Biochemist: The target is a putative hydrolase from Sphingobium, and the binder is a nanobody. Both are numbered straight along the chains shown.
Target: MHPAFGQKLAGRDYVERPGAYAFILDAEGRLALIRPQAGRHFLPGGGIEAGETPTDCLLREIVEEMGWRGRVTAELGQATLFTQGIDGRCWTIRAHYFRADLIERLPMDGEHDCLWMAPSHAAPLLTRESDRWALGRFLLGRAD
Starting nanobody: EVQLVESGGGLVQAGGSLRLSCVASGITIDDNFNAWYRQPPGNERDWVATILEDKTDYADSVKGRFTVSRDNAKNTLYLQMNSLEPEDTATYYCWDSAGNIWGQGTLVTVSS
The structures here are computer models, and every binding effect is a prediction scored from those models, not a measurement. The starting design is our first reference. In its CDR2, D54 has no steady contact with the target. Characterise the binding outcome of D54G.

Structural biologist: Unchanged binding is predicted, so the reference stays as it is. G54 doesn't touch the target either. Losing a negative charge here seems to matter little, probably because the side chain points at nothing on the target.

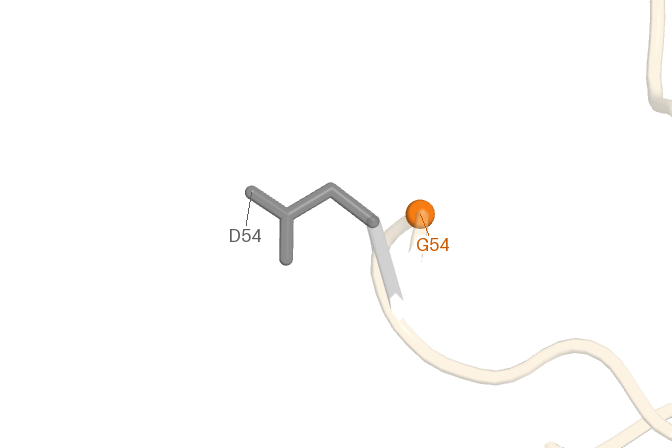
Close-up of D54G, old side chain in gray and new one in orange, with no target residue near enough to be drawn. Here and below, any dashes link polar atoms that lie close in one sampled model; the text counts only contacts that most of the models share.

Biochemist: Now CDR3. The backbone of S97 hydrogen-bonds to the target's R132, and G99 only grazes that same arginine. I'm thinking about S97Y + G99H for the binder. Worth it?

Structural biologist: Probably not; binding is predicted to fall, and by a lot. The reference is kept. The model can't place either new side chain reliably. One inference is that two bulky rings are hard to fit where serine and glycine sat, but this mutant can't say which substitution does the harm.

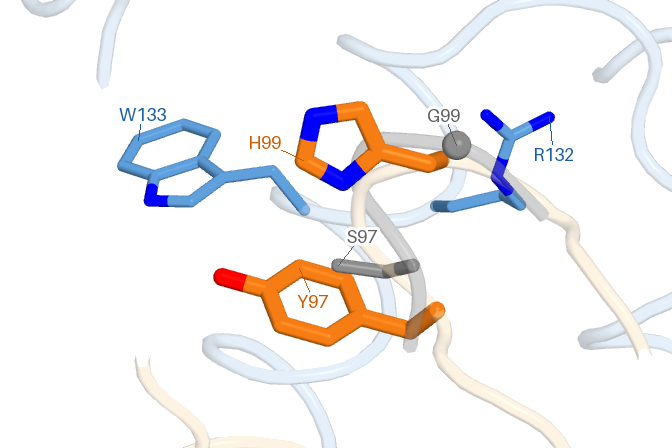
Close-up of S97Y and G99H, with the target's R132 and W133.

Biochemist: Back to CDR2, with D54G again, this time joined by D57L. D57 rests against the target's A143. Does the D54G + D57L variant still hold onto the target as well as before?

Structural biologist: Yes, and even better, according to the prediction. This mutant becomes the reference. L57 reaches both L139 and A143 on the target, and the binder's D46 gains a hydrogen bond to H121. Since D54G alone changes little, D57L is the likelier source of the gain: a greasy side chain suits those two nonpolar neighbours better than a charged one.

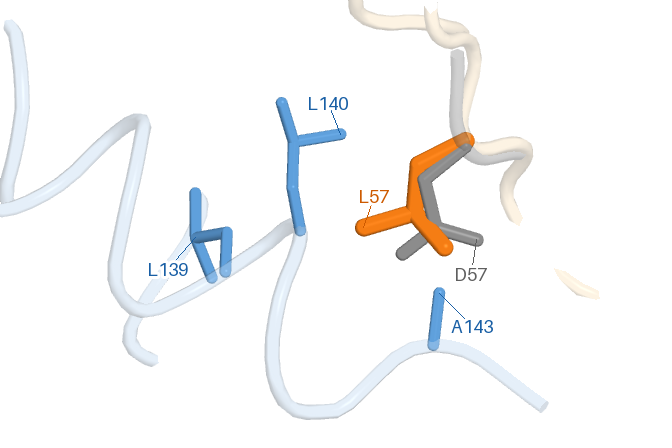
Close-up of D57L, with the target's L139, L140 and A143.

Biochemist: Next, F33 in CDR1 and N100 in CDR3. F33 lies against the target's A123, R132 and G136. The N100 side chain hydrogen-bonds to the backbone of P124 and also touches P124 and R132. Characterise the binding outcome of F33Q + N100F.

Structural biologist: Severely impaired binding is predicted, and the reference stands. Q33 now hydrogen-bonds to the backbone of R132 but loses the broad contact the ring made. F100 touches T127 and R132, without the hydrogen bond to P124. Both positions give something up, so the blame can't be divided here.

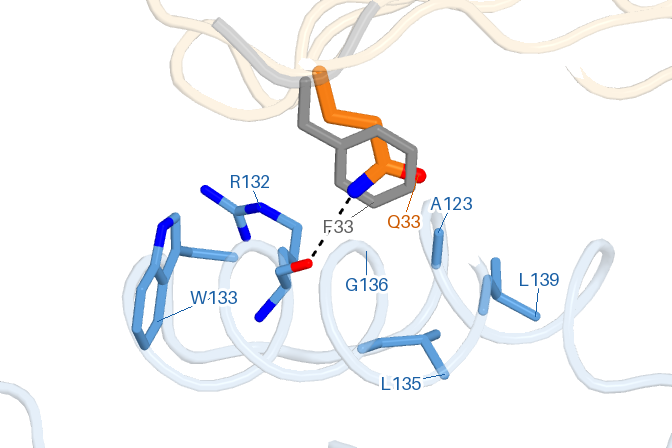
Close-up of F33Q, with the target's A123, R132, W133, L135, G136 and L139.

Biochemist: Then take N100 by itself, with the same contacts to P124 and R132. I'm thinking about N100L for the binder. Worth it?

Structural biologist: Probably not; a plain drop in binding is predicted, so N100 stays. L100 still touches R132 but no longer P124. Leucine has no polar group to replace the hydrogen bond to P124's backbone, which is the likely cost. F33 and L52 on the binder also lose contacts, with R132 and R137 respectively.

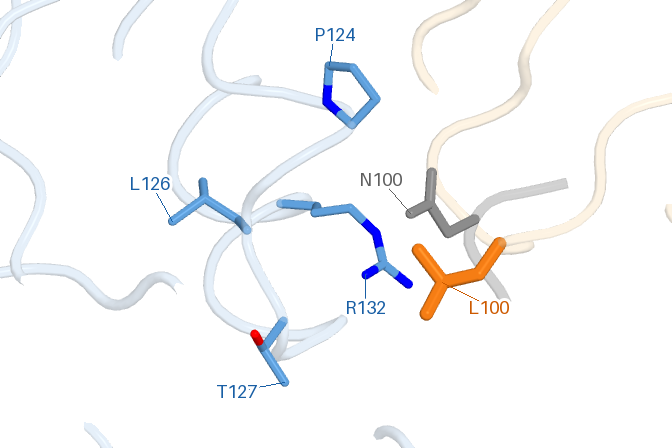
Close-up of N100L, with the target's P124, L126, T127 and R132.

Biochemist: G99 is next door, just grazing the target's R132. Does the G99A variant still hold onto the target as well as before?

Structural biologist: Yes, about as well, by the prediction, and the reference doesn't change. A99 makes no steady contact. One added methyl group appears to be tolerated where the binder hardly meets the target.

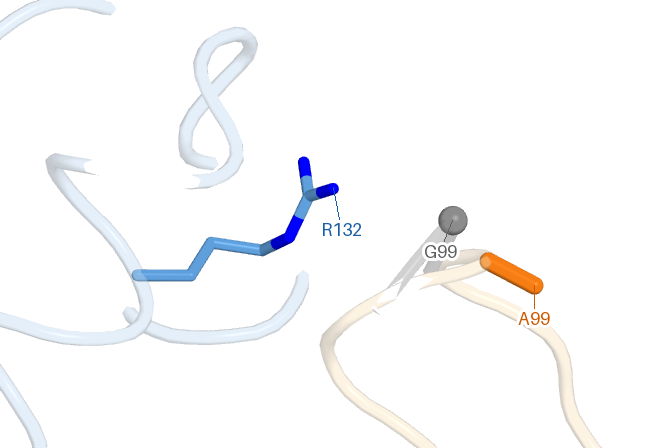
Close-up of G99A, with the target's R132.

Biochemist: L52 in CDR2 sits against G136, R137 and L140 of the target. Characterise the binding outcome of L52T.

Structural biologist: Impaired binding is predicted, and L52 is kept. T52 touches only L140. F33 and E53 on the binder pick up some new contacts, but they don't make up the loss. Threonine is smaller and more polar than leucine, so it probably covers this patch less well.

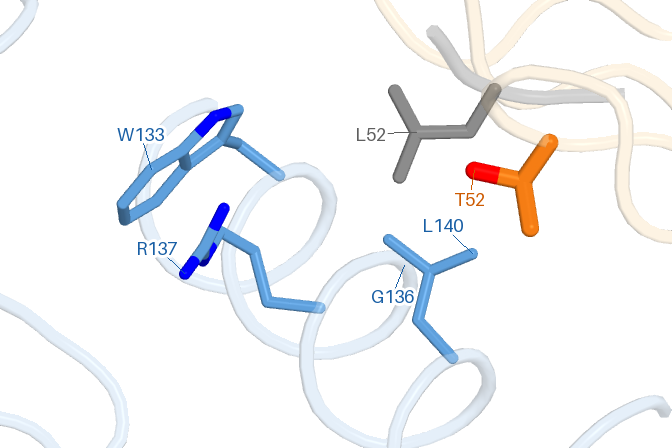
Close-up of L52T, with the target's W133, G136, R137 and L140.

Biochemist: Two charged CDR2 residues, then. E53 forms a salt bridge with the target's R137, and K55 lies against L140. I'm thinking about E53D + K55L for the binder. Worth it?

Structural biologist: Probably not; binding is predicted to fall, so the reference holds. Yet D53 keeps the salt bridge and L55 still touches L140. The contacts don't explain the loss, and the pair can't tell us which substitution causes it.

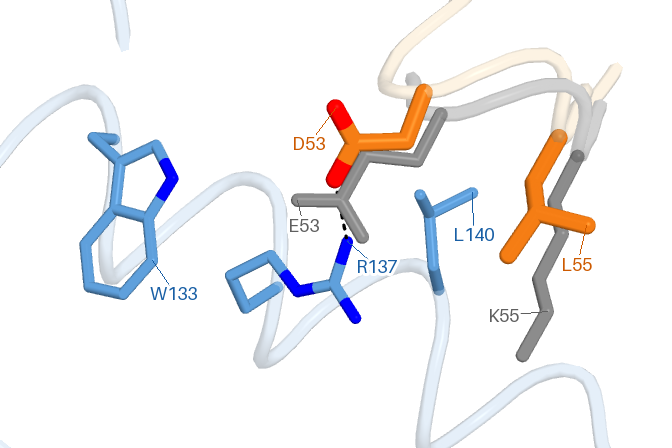
Close-up of E53D and K55L, with the target's W133, R137 and L140.

Biochemist: Let's isolate position 33 in CDR1, where F33 meets the target's A123, R132 and G136. Does the F33T variant still hold onto the target as well as before?

Structural biologist: No, it is predicted to hold on far less well, and F33 stays. T33 has no steady contact with the target, and the D46 hydrogen bond to H121 goes too. Threonine is probably too small to fill the space the aromatic ring occupied.

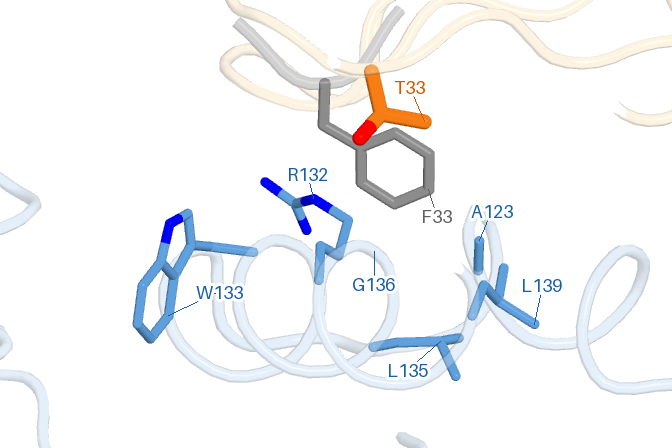
Close-up of F33T, with the target's A123, R132, W133, L135, G136 and L139.

Biochemist: Now a pair across two loops. L57 in CDR2 rests against L139 and A143 on the target, while the backbone of S97 in CDR3 hydrogen-bonds to R132. Characterise the binding outcome of L57M + S97L.

Structural biologist: Severely impaired binding is predicted; neither substitution is carried forward. Neither new side chain settles into a dependable position in the model. As with S97Y + G99H, a larger residue at 97 comes with a steep predicted loss, but L57M could be contributing here.

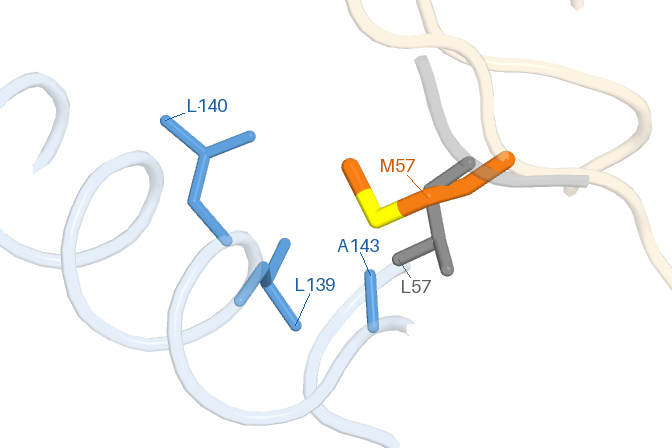
Close-up of L57M, with the target's L139, L140 and A143.

Biochemist: Staying in CDR3, A98 lightly brushes E129 and R132 on the target, and G99 grazes R132. I'm thinking about A98V + G99A for the binder. Worth it?

Structural biologist: Probably, yes. A gain in binding is predicted, and this mutant is the new reference. V98 now rests against E129, while A99 has no steady contact. G99A alone was predicted to be neutral, so A98V probably brings the benefit, with its larger side chain covering more of the target.

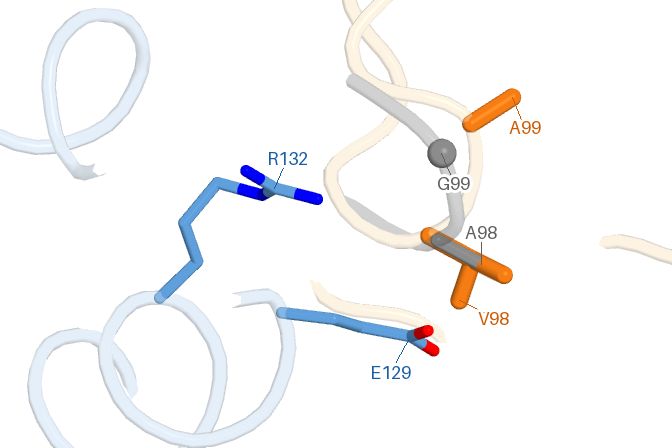
Close-up of A98V and G99A, with the target's E129 and R132.

Biochemist: D30 in CDR1 makes no steady contact with the target. Does the D30K variant still hold onto the target as well as before?

Structural biologist: Yes, about as well, by the prediction, so the reference is unchanged. K30 finds no steady contact either. Even reversing the charge seems to count for little this far from the target.

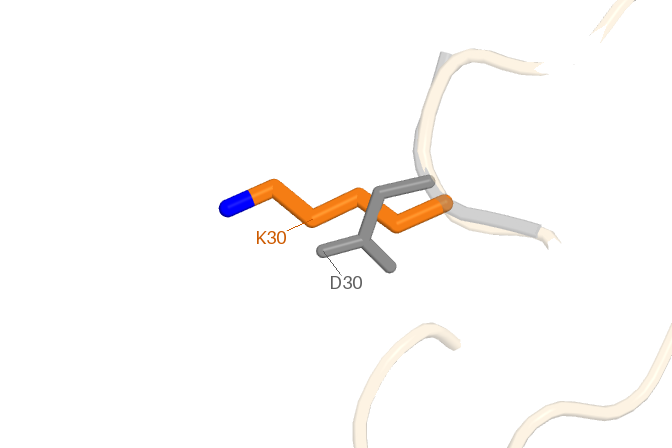
Close-up of D30K, with no target residue near enough to be drawn.

Biochemist: S97 again, alone this time. Its backbone hydrogen-bonds to the target's R132, and the acidic E129 is nearby. Characterise the binding outcome of S97R.

Structural biologist: Severely impaired binding is predicted, and S97 stays. That's despite a new salt bridge with E129, contacts with R132 and W133, and the backbone hydrogen bond still in place. Meanwhile F33, L52 and V98 on the binder each lose a contact. The long side chain may be pushing its neighbours out of place.

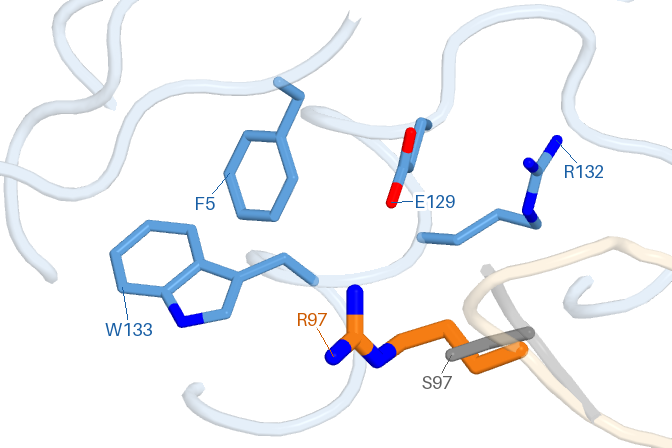
Close-up of S97R, with the target's F5, E129, R132 and W133.

Biochemist: T50, at the CDR2 end of the interface, has no steady contact with the target. I'm thinking about T50V for the binder. Worth it?

Structural biologist: Probably, yes. A gain in binding is predicted, and T50V joins the reference. V50 now touches the target's L140, a nonpolar pairing that likely helps. There is some rearrangement as well: F33 now rests against L135 and G136 instead of A123 and R132, and D46 hydrogen-bonds to S120.

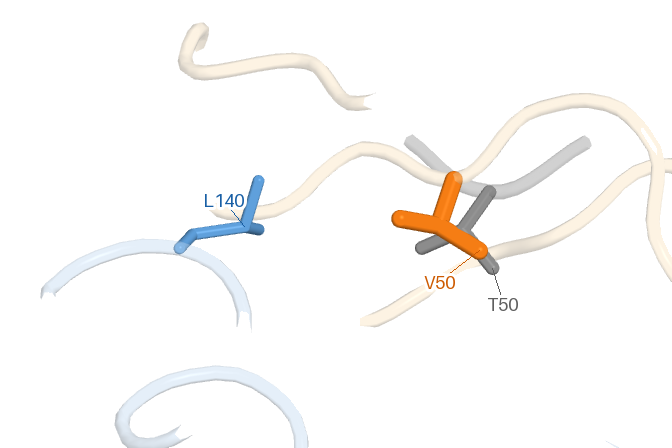
Close-up of T50V, with the target's L140.

Biochemist: One more charge at S97, whose backbone still bonds to the target's R132. Does the S97E variant still hold onto the target as well as before?

Structural biologist: No, it is predicted to hold on far less well, so serine remains. E97 keeps the backbone bond and touches W133, but it sits close to E129, another negative charge. Repulsion may add to the problem, though arginine fared badly too, so size is the explanation that covers both.

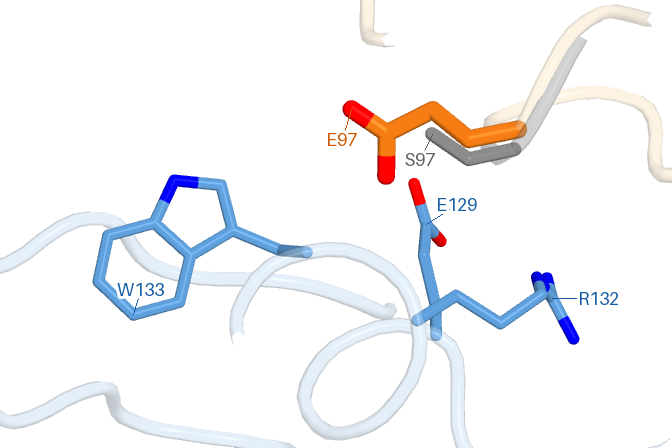
Close-up of S97E, with the target's E129, R132 and W133.

Biochemist: F33 now lies against L135 and G136 of the target, and K55 against L140. Characterise the binding outcome of F33V + K55R.

Structural biologist: Severely impaired binding is predicted, and both original residues stay. V33 touches W133 and G136, while R55 keeps K55's contact with L140. The smaller, non-aromatic side chain at 33 is the likelier culprit, given how F33T fared, but the pair doesn't prove it.

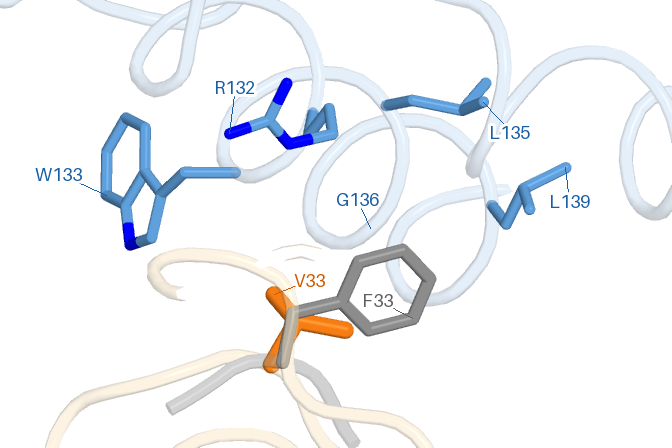
Close-up of F33V, with the target's R132, W133, L135, G136 and L139.

Biochemist: And a larger aromatic in the same place, where F33 meets L135 and G136? I'm thinking about F33W for the binder. Worth it?

Structural biologist: Probably not; a plain fall in binding is predicted, and phenylalanine is kept. W33 actually touches more of the target, namely A123, R132, L135 and G136, and E53 regains its salt bridge with R137. The contacts don't account for the loss; tryptophan may simply be too big for the space.

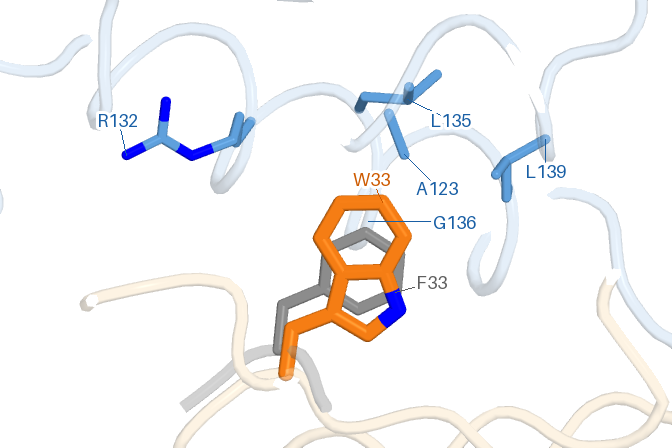
Close-up of F33W, with the target's A123, R132, L135, G136 and L139.

Biochemist: So which design comes out best?

Structural biologist: The reference carrying T50V + D54G + D57L + A98V + G99A. It is predicted to bind far better than the starting design, though whether it really binds is unknown.
Best design: EVQLVESGGGLVQAGGSLRLSCVASGITIDDNFNAWYRQPPGNERDWVAVILEGKTLYADSVKGRFTVSRDNAKNTLYLQMNSLEPEDTATYYCWDSVANIWGQGTLVTVSS

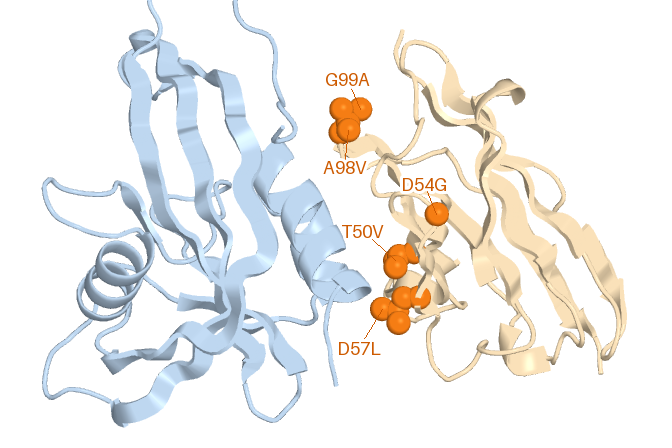
The whole final complex, target in pale blue and binder in pale orange, with the side chains that differ from the start as orange spheres.

Biochemist: What does this target want from a binder?

Structural biologist: The predictions favor a phenylalanine at 33: glutamine, threonine, valine and tryptophan all do worse, though glutamine and valine were tested only in pairs. They favor a small serine at 97. Every larger residue tried there comes with a large predicted loss, and arginine and glutamate show it on their own, even with the backbone bond to R132 intact.

At 100, keep asparagine, whose side chain can hydrogen-bond to P124's backbone. Around the target's L139, L140 and A143, nonpolar side chains are favored: leucine at 52, valine at 50 and probably leucine at 57. Valine at 98 probably helps beside E129.

Leave E53 and K55 alone, since changing both is predicted to cost binding for reasons we can't separate. D30K, D54G and G99A look neutral, so those positions offer little to gain from the changes tried. Above all, avoid shrinking F33 or enlarging S97, and don't judge a substitution by its new contacts alone: S97R and F33W both add some and are still predicted to bind less well.